# Designing a minibinder for an S26 family signal peptidase

The target is an S26 family signal peptidase from Thiolapillus sp.

Target sequence: MPWTAFLYSKKPFRDDLHYGDLVVFRSQGLEPIFKDGSLLTKFAAGLPGDKVEIRNDRAYVNGVYWDRLWGLTYLHEPPGSYDRSFVIKDDEILTLSVNAGSYDGRYWGPLKKDRIVGYAKAIF

Starting binder: MDVDDLRVVEVKELDSERLVVFLNNGDEIVVDKSDLEEADLDGRSSLYVEVEVDDYSFFIIFQKQ

All structures and effects described here come from computation, and none was measured in an experiment.

## The paired strands

The first variant carries F59W, and predicted binding is weaker. Binder Phe59 makes backbone hydrogen bonding with target Tyr8, while its ring lies against target Tyr8, Lys10, Val24, Leu39 and Val117. With tryptophan, the binder can no longer be placed reliably. The larger ring may not fit this mostly hydrophobic site, and Phe59 stays.

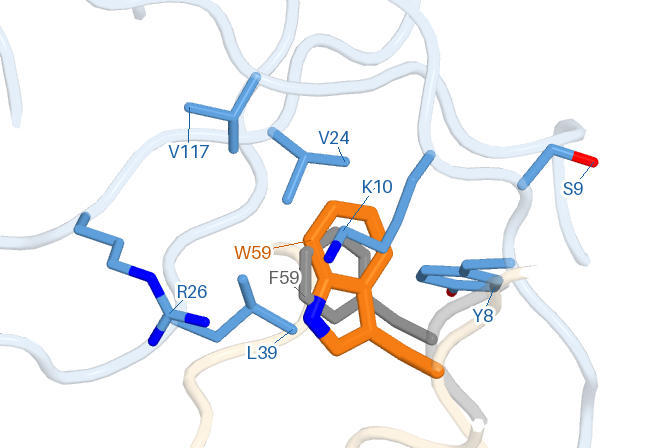
F59W beside target Tyr8, Lys10, Val24, Leu39 and Val117, with the old side chain gray, the new one orange and the target's residues blue. Throughout, dashed lines are the polar contacts of just the one model drawn; the discussion ignores those that don't recur across predictions.

E38D/L41V/I61R is expected to reduce affinity sharply. Binder Glu38 only grazes the target, but Leu41 rests on target Phe6, Tyr8 and Thr41, and Ile61 on Tyr8. The variant's pose is uncertain. Shortening one hydrophobic side chain and charging another could spoil this aromatic patch, though the three effects cannot be separated.

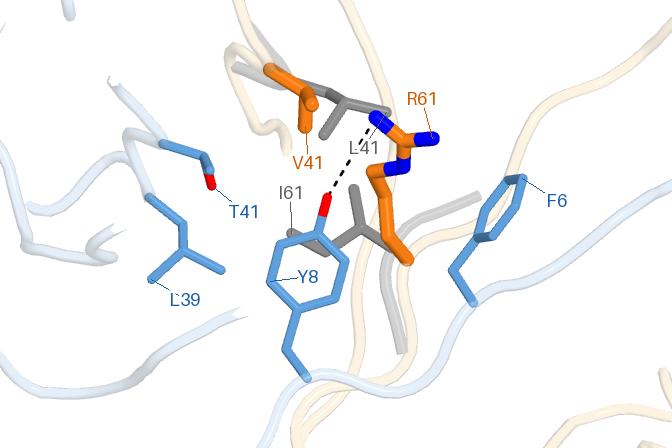
I61R and L41V near target Phe6, Tyr8, Leu39 and Thr41.

E38F/D42W/F62T also gives a large predicted loss, with no dependable model of the complex. In the starting design, binder Asp42 hydrogen-bonds to target Thr41, Ser97 and Asn99, and Phe62 covers target Trp3 and Ala5. Tryptophan may crowd the polar site, and threonine offers much less surface than phenylalanine.

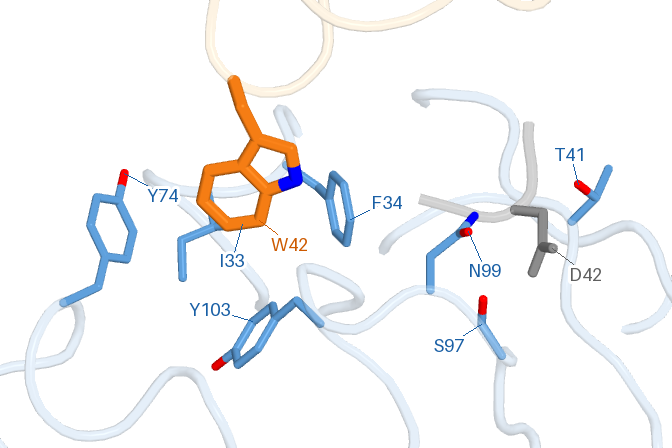
D42W, with the variant laid onto the earlier design's pose, near target Phe34, Thr41, Ser97 and Asn99.

## The loops around binder positions 42 and 4

With D42Q/S57D, predicted binding is stronger. Binder Gln42 pairs its backbone with that of target Thr41, keeps hydrogen bonds to Ser97 and Asn99, and now reaches Leu22 and Phe43. Asp57 meets target Lys10 just as serine did. The longer glutamine could add packing, and aspartate could complement the lysine's charge, but neither is tested alone. Both are carried forward.

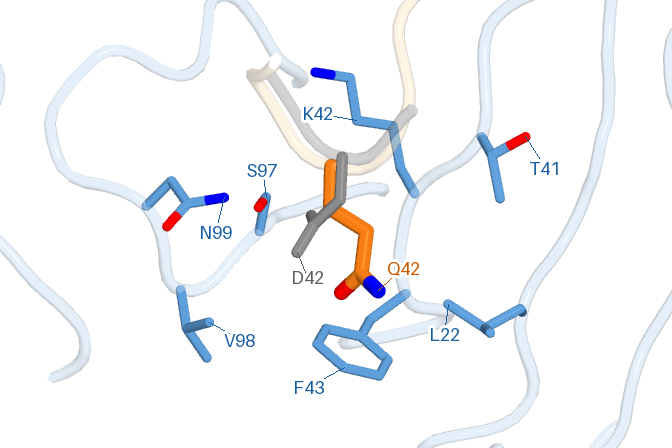
D42Q among target Leu22, Thr41, Phe43, Ser97 and Asn99.

D4F is expected to enhance affinity. Binder Asp4 formed a salt bridge with target Lys11, whereas Phe4 settles against target Ser9, Pro12 and Phe13. Exposed salt bridges often contribute little because water competes for both charges, so burying a ring against proline and phenylalanine is plausibly the better trade. Phe4 joins the best design so far.

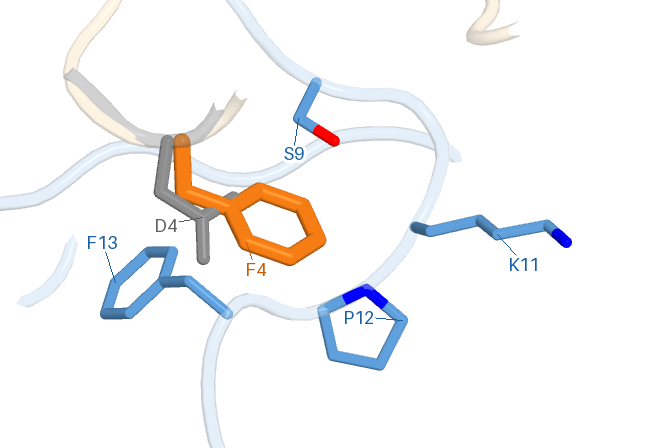
D4F beside target Ser9, Lys11, Pro12 and Phe13.

## The faces around target Phe6, Leu7 and Trp3

E38R/F58Y/I60Q is predicted to bind much worse. Binder Phe58 lies along target Leu7, Tyr8 and Ser9, and Ile60 also touches Leu7. The variant has no trustworthy pose. Adding polar groups around the target's leucine may be costly, although Arg38 could share the responsibility.

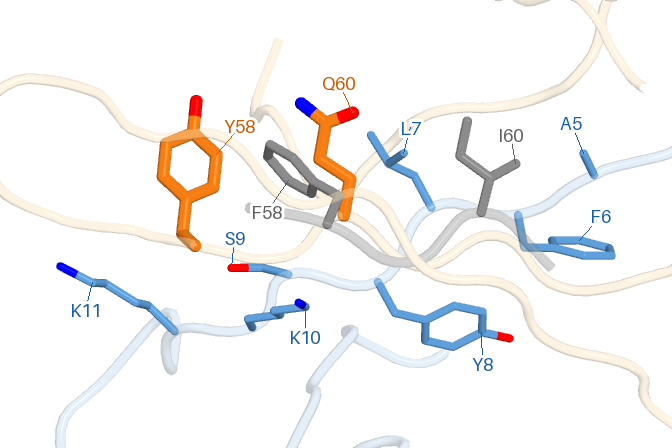
F58Y and I60Q, with the variant laid onto the earlier design's pose, along target Ala5 through Lys11.

L41H/Q63E/Q65H brings a predicted gain. Binder His41 keeps leucine's contacts with target Phe6 and Thr41, and both touches and hydrogen-bonds to Tyr8. Glu63 retains backbone pairing with target Thr4, giving up another hydrogen bond to it but gaining contact with Phe6. His65 keeps the backbone link to target Pro2 and adds a hydrogen bond to Thr4. Histidine's flat, polar ring seems suited to both sites, but the credit belongs to the set, and all three substitutions are kept.

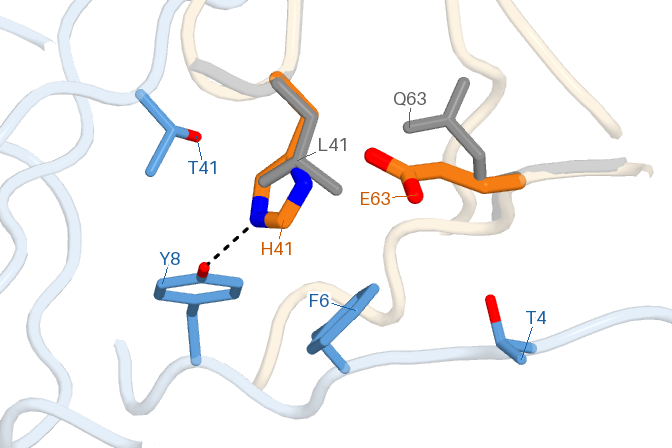
L41H and Q63E near target Thr4, Phe6, Tyr8 and Thr41.

L47F leaves predicted binding about the same. Binder Leu47 rests against target Trp3. Phenylalanine hardly reaches it, but binder Leu36 comes into contact with Trp3, perhaps compensating. Leu47 is retained.

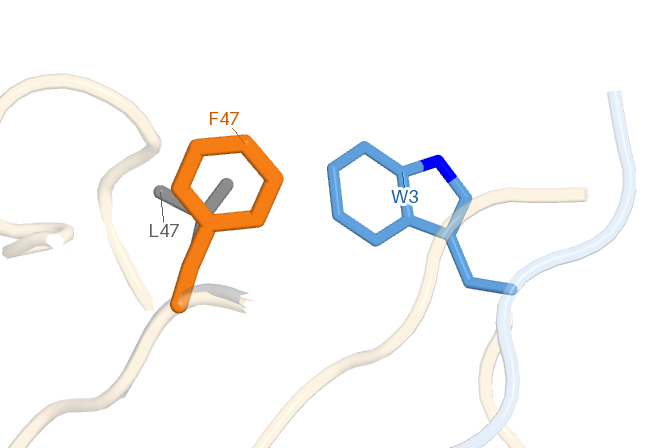
L47F next to target Trp3.

L6Y/H41I/E63N is expected to hurt badly. Binder Tyr6, like the leucine before it, only brushes target Leu7. Ile41 loses histidine's contacts with target Phe6 and Tyr8, including the hydrogen bond, and the shorter Asn63 keeps its backbone pairing but misses Phe6. Binder Glu13 also loses its hydrogen bond to target Trp3. Uncovering the target's aromatic patch is a likely contributor.

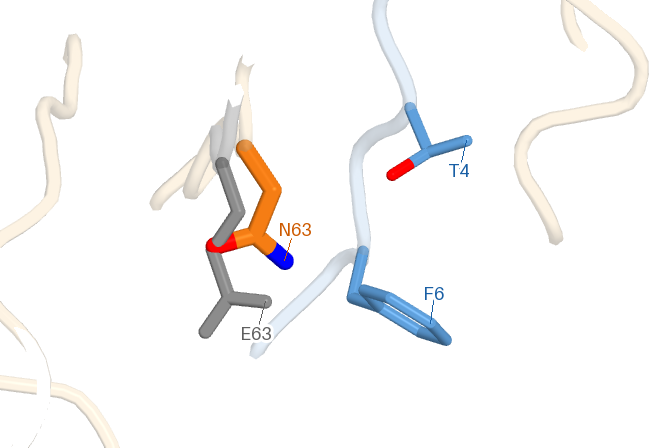
E63N beside target Thr4 and Phe6.

## Along the binder's last strand

D57F makes essentially no difference to predicted affinity. Either side chain touches target Lys10, and the backbone pairing with that residue persists. This suggests that binder position 57 works mainly through its backbone and needs no negative charge. Asp57 remains.

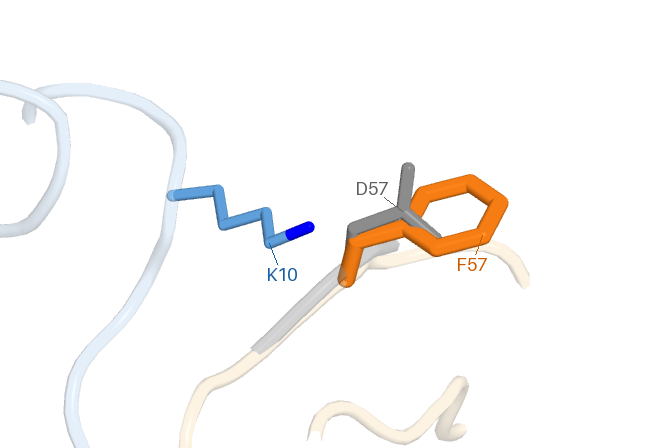
D57F against target Lys10.

For L23F/I61W, predicted binding is far weaker. Binder Phe23 makes fuller contact with target Leu7 than leucine did, and Trp61 spreads beyond Tyr8 to target Phe6, Val24, Leu39 and Thr41. Meanwhile binder Leu47 leaves target Trp3, and binder Tyr48 loses its hydrogen bond to target Arg26. The added bulk may displace neighbouring parts of the interface, so touching more of the target need not help.

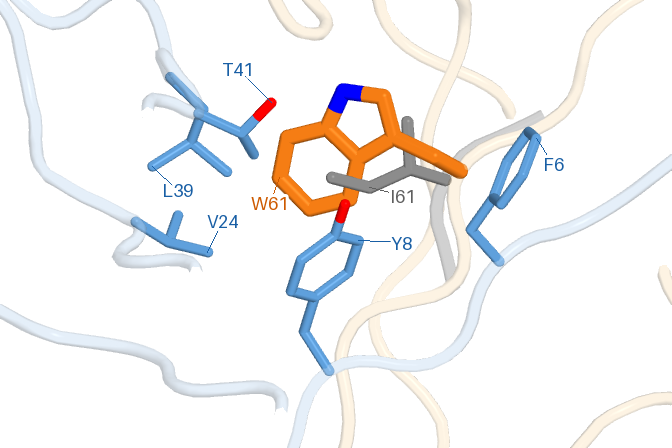
I61W among target Phe6, Tyr8, Val24, Leu39 and Thr41.

L19N/F59Y/I60W produces a steep predicted loss, and where the binder sits becomes unclear. The substitutions replace three hydrophobic binder residues: Leu19 at target Trp3, Phe59 near target Val24 and Leu39, and Ile60 at target Leu7. Tyrosine, like tryptophan earlier, may exceed the room at position 59, but either accompanying change could also matter.

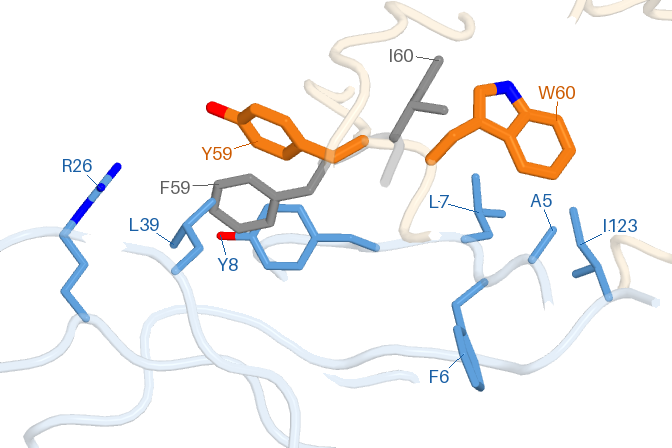
F59Y and I60W near target Phe6, Leu7, Tyr8, Arg26 and Leu39.

L19M/F59M/E63Q is expected to reduce affinity greatly. Binder Met19 still meets target Trp3, Gln63 keeps the contacts of glutamate, and Met59 keeps those of phenylalanine except target Gly118. Salt bridges disappear elsewhere, between binder Asp40 and target Lys42 and between binder Glu50 and target Arg26. Flexible methionines may seat the binder less precisely, but the local contacts explain little of so large a drop.

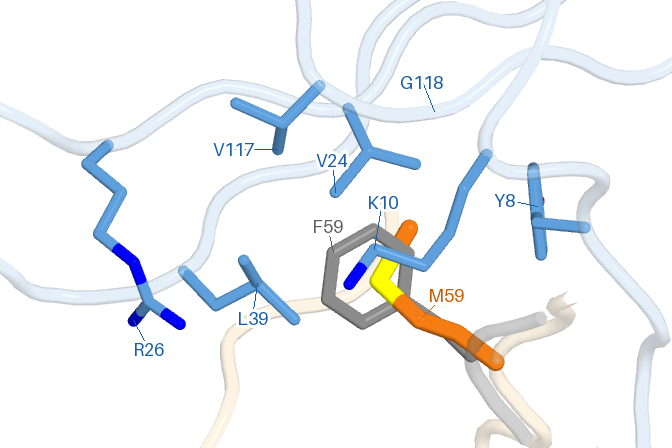
F59M beside target Tyr8, Lys10, Val24, Leu39, Val117 and Gly118.

## Binder positions 41 and 61 to 63

H41I on its own is predicted to bind far worse. Where binder His41 lay against target Phe6, Tyr8 and Thr41 and hydrogen-bonded to Tyr8, isoleucine makes only glancing contacts. Binder Glu63 also slips off target Phe6. Since leucine reached this patch in the starting design, isoleucine's shape is a likely problem: it branches right beside the backbone. This substitution could account for much of the loss with L6Y/H41I/E63N.

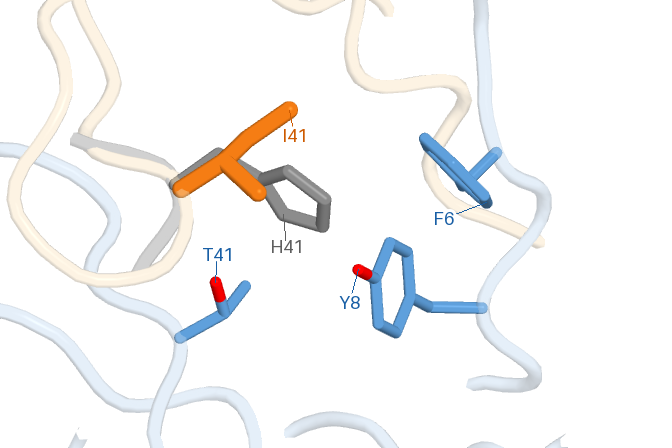
H41I near target Phe6, Tyr8 and Thr41.

H41L/Y48W/I61A is likewise expected to hurt severely. Binder Leu41 touches target Phe6 and Tyr8 but cannot supply histidine's hydrogen bond. Trp48 lies against target Arg26 and Leu39 without tyrosine's hydrogen bond to the arginine. Ala61 preserves backbone pairing with target Phe6 but is too short to reach Tyr8. Each gives something up, and their shares are unknown.

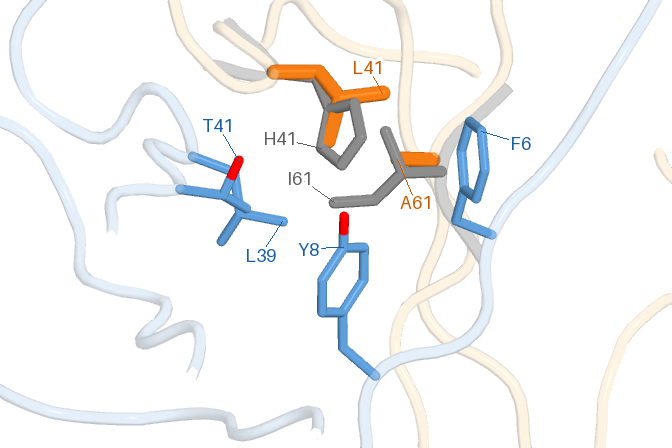
I61A and H41L near target Phe6, Tyr8, Leu39 and Thr41.

With F4Y/L23F/F62H, the predicted loss is large. Binder Tyr4 finds no lasting hold where phenylalanine met target Ser9, Pro12 and Phe13, and position 23 stays marginal. His62 contacts target Thr4 and Phe6 instead of Trp3 and Ala5, while binder Asp57 loses its backbone pairing with target Lys10. Together these changes suggest that the strand has slipped out of register.

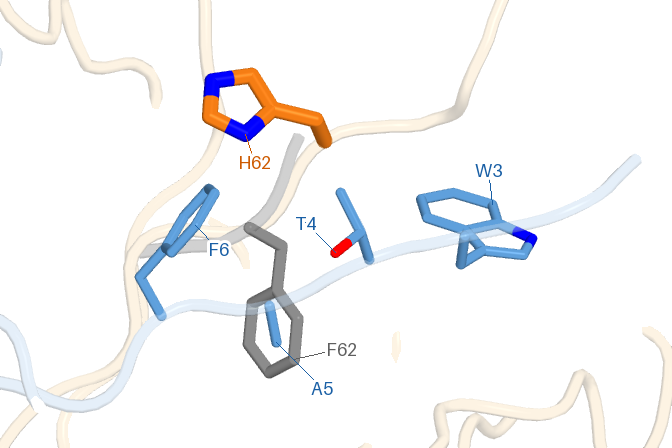
F62H along target Trp3, Thr4, Ala5 and Phe6.

L19E/Y56F/E63I makes predicted binding much weaker and leaves the pose unresolved. Before the change, binder Leu19 touches target Trp3, Tyr56 touches target Lys11, and Glu63 meets target Thr4 and Phe6. Placing a charge against the tryptophan is one plausible cause, though nothing isolates it.

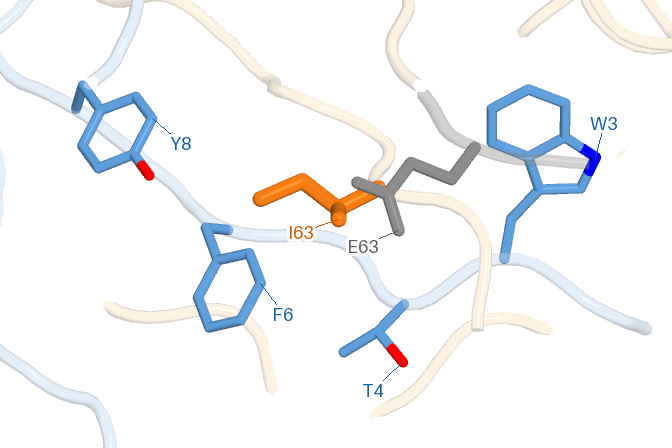
E63I near target Trp3, Thr4, Phe6 and Tyr8.

## The rim of the interface

R7E/Q42K/F58L is expected to lower affinity substantially. Binder position 7 remains peripheral, and Lys42 reproduces most of glutamine's contacts, including the backbone hydrogen bonds. Leu58 only skims the target, whereas Phe58 covered target Leu7, Tyr8 and Ser9, and binder Phe4 loses target Ser9 as well. The missing ring is the most visible explanation, but the charge changes may contribute.

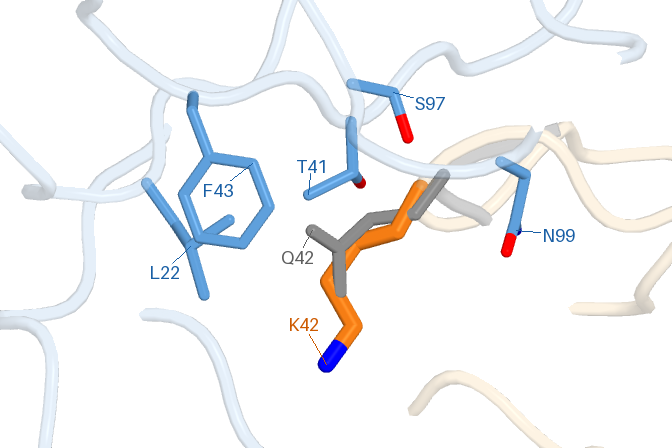
Q42K among target Leu22, Thr41, Phe43, Ser97 and Asn99.

V3P/K12E/E38P is predicted to bind better. Binder Pro3 now brushes target Ser9 and Lys11, position 12 still has no regular partner, and Pro38 grazes target Leu39 as glutamate did. Elsewhere, binder Phe4 gains contact with target Tyr119, binder Leu6 with target Leu7, and binder Lys64 with target Met1, while binder Gln42 leaves target Leu22. The substituted residues' own contacts do not explain the gain, though prolines might stiffen the backbone in a useful shape. All three are kept.

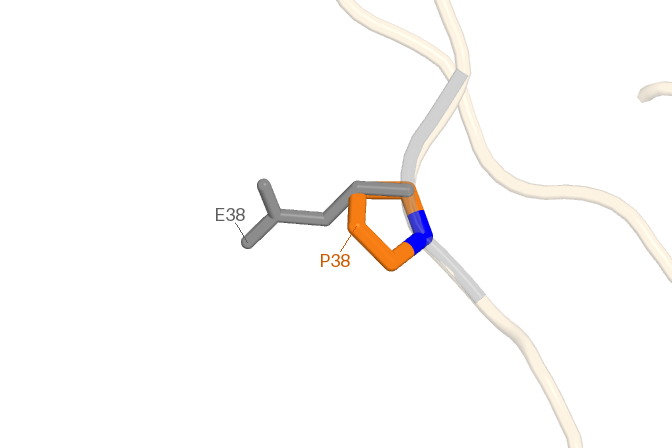
E38P, with no target residue close enough to be drawn.

## The complete interface

This last variant is the best design overall. It combines V3P/D4F/K12E/E38P/L41H/D42Q/S57D/Q63E/Q65H and is predicted to bind far better than the starting design, with a confidently modelled interface.

Final binder: MDPFDLRVVEVEELDSERLVVFLNNGDEIVVDKSDLEPADHQGRSSLYVEVEVDDYDFFIIFEKH

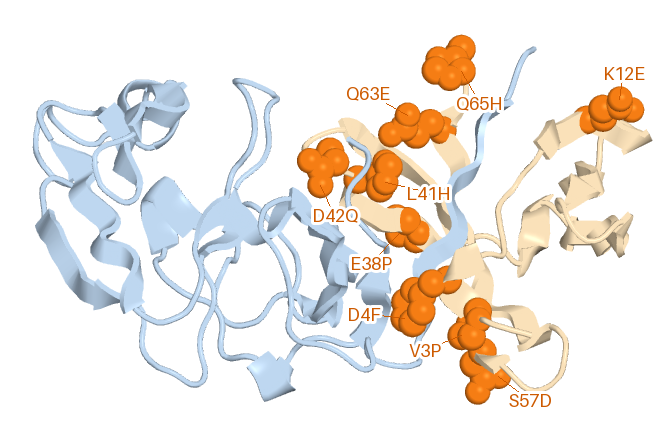
The whole final complex, with the target pale blue, the binder pale orange and the side chains that differ from the start as orange spheres.

## What this target wants from a binder

The predictions favor a binder that pairs its backbone with two stretches of the target. Binder positions 57, 59, 61, 63 and 65 run along target Lys10, Tyr8, Phe6, Thr4 and Pro2, while binder positions 40 and 42 pair with target Leu39 and Thr41.

Single substitutions give the clearest guidance on side chains. The models favor phenylalanine over aspartate at binder position 4, against target Pro12 and Phe13, and phenylalanine over tryptophan at 59, against target Val24, Leu39 and Val117. At 41 they strongly favor histidine over isoleucine, probably because it both reaches target Phe6 and hydrogen-bonds to Tyr8. Position 57 accepts aspartate or phenylalanine, and 47 accepts leucine or phenylalanine.

Combined substitutions give more tentative guidance. They favor hydrophobic cover for target Trp3 from binder Leu19 and Phe62, for target Leu7 from Phe58 and Ile60, and for target Tyr8 from the medium-sized Ile61. The best model also keeps polar partners: binder Gln42 by target Ser97 and Asn99, binder Asp40 by target Lys42, and binder Tyr48 and Glu50 by target Arg26.

The predictions argue against branching next to the backbone at binder position 41 and extra bulk at 59. With less certainty, they also discourage much larger or smaller side chains at 61, and polar or charged replacements for the residues that cover target Trp3 and Leu7.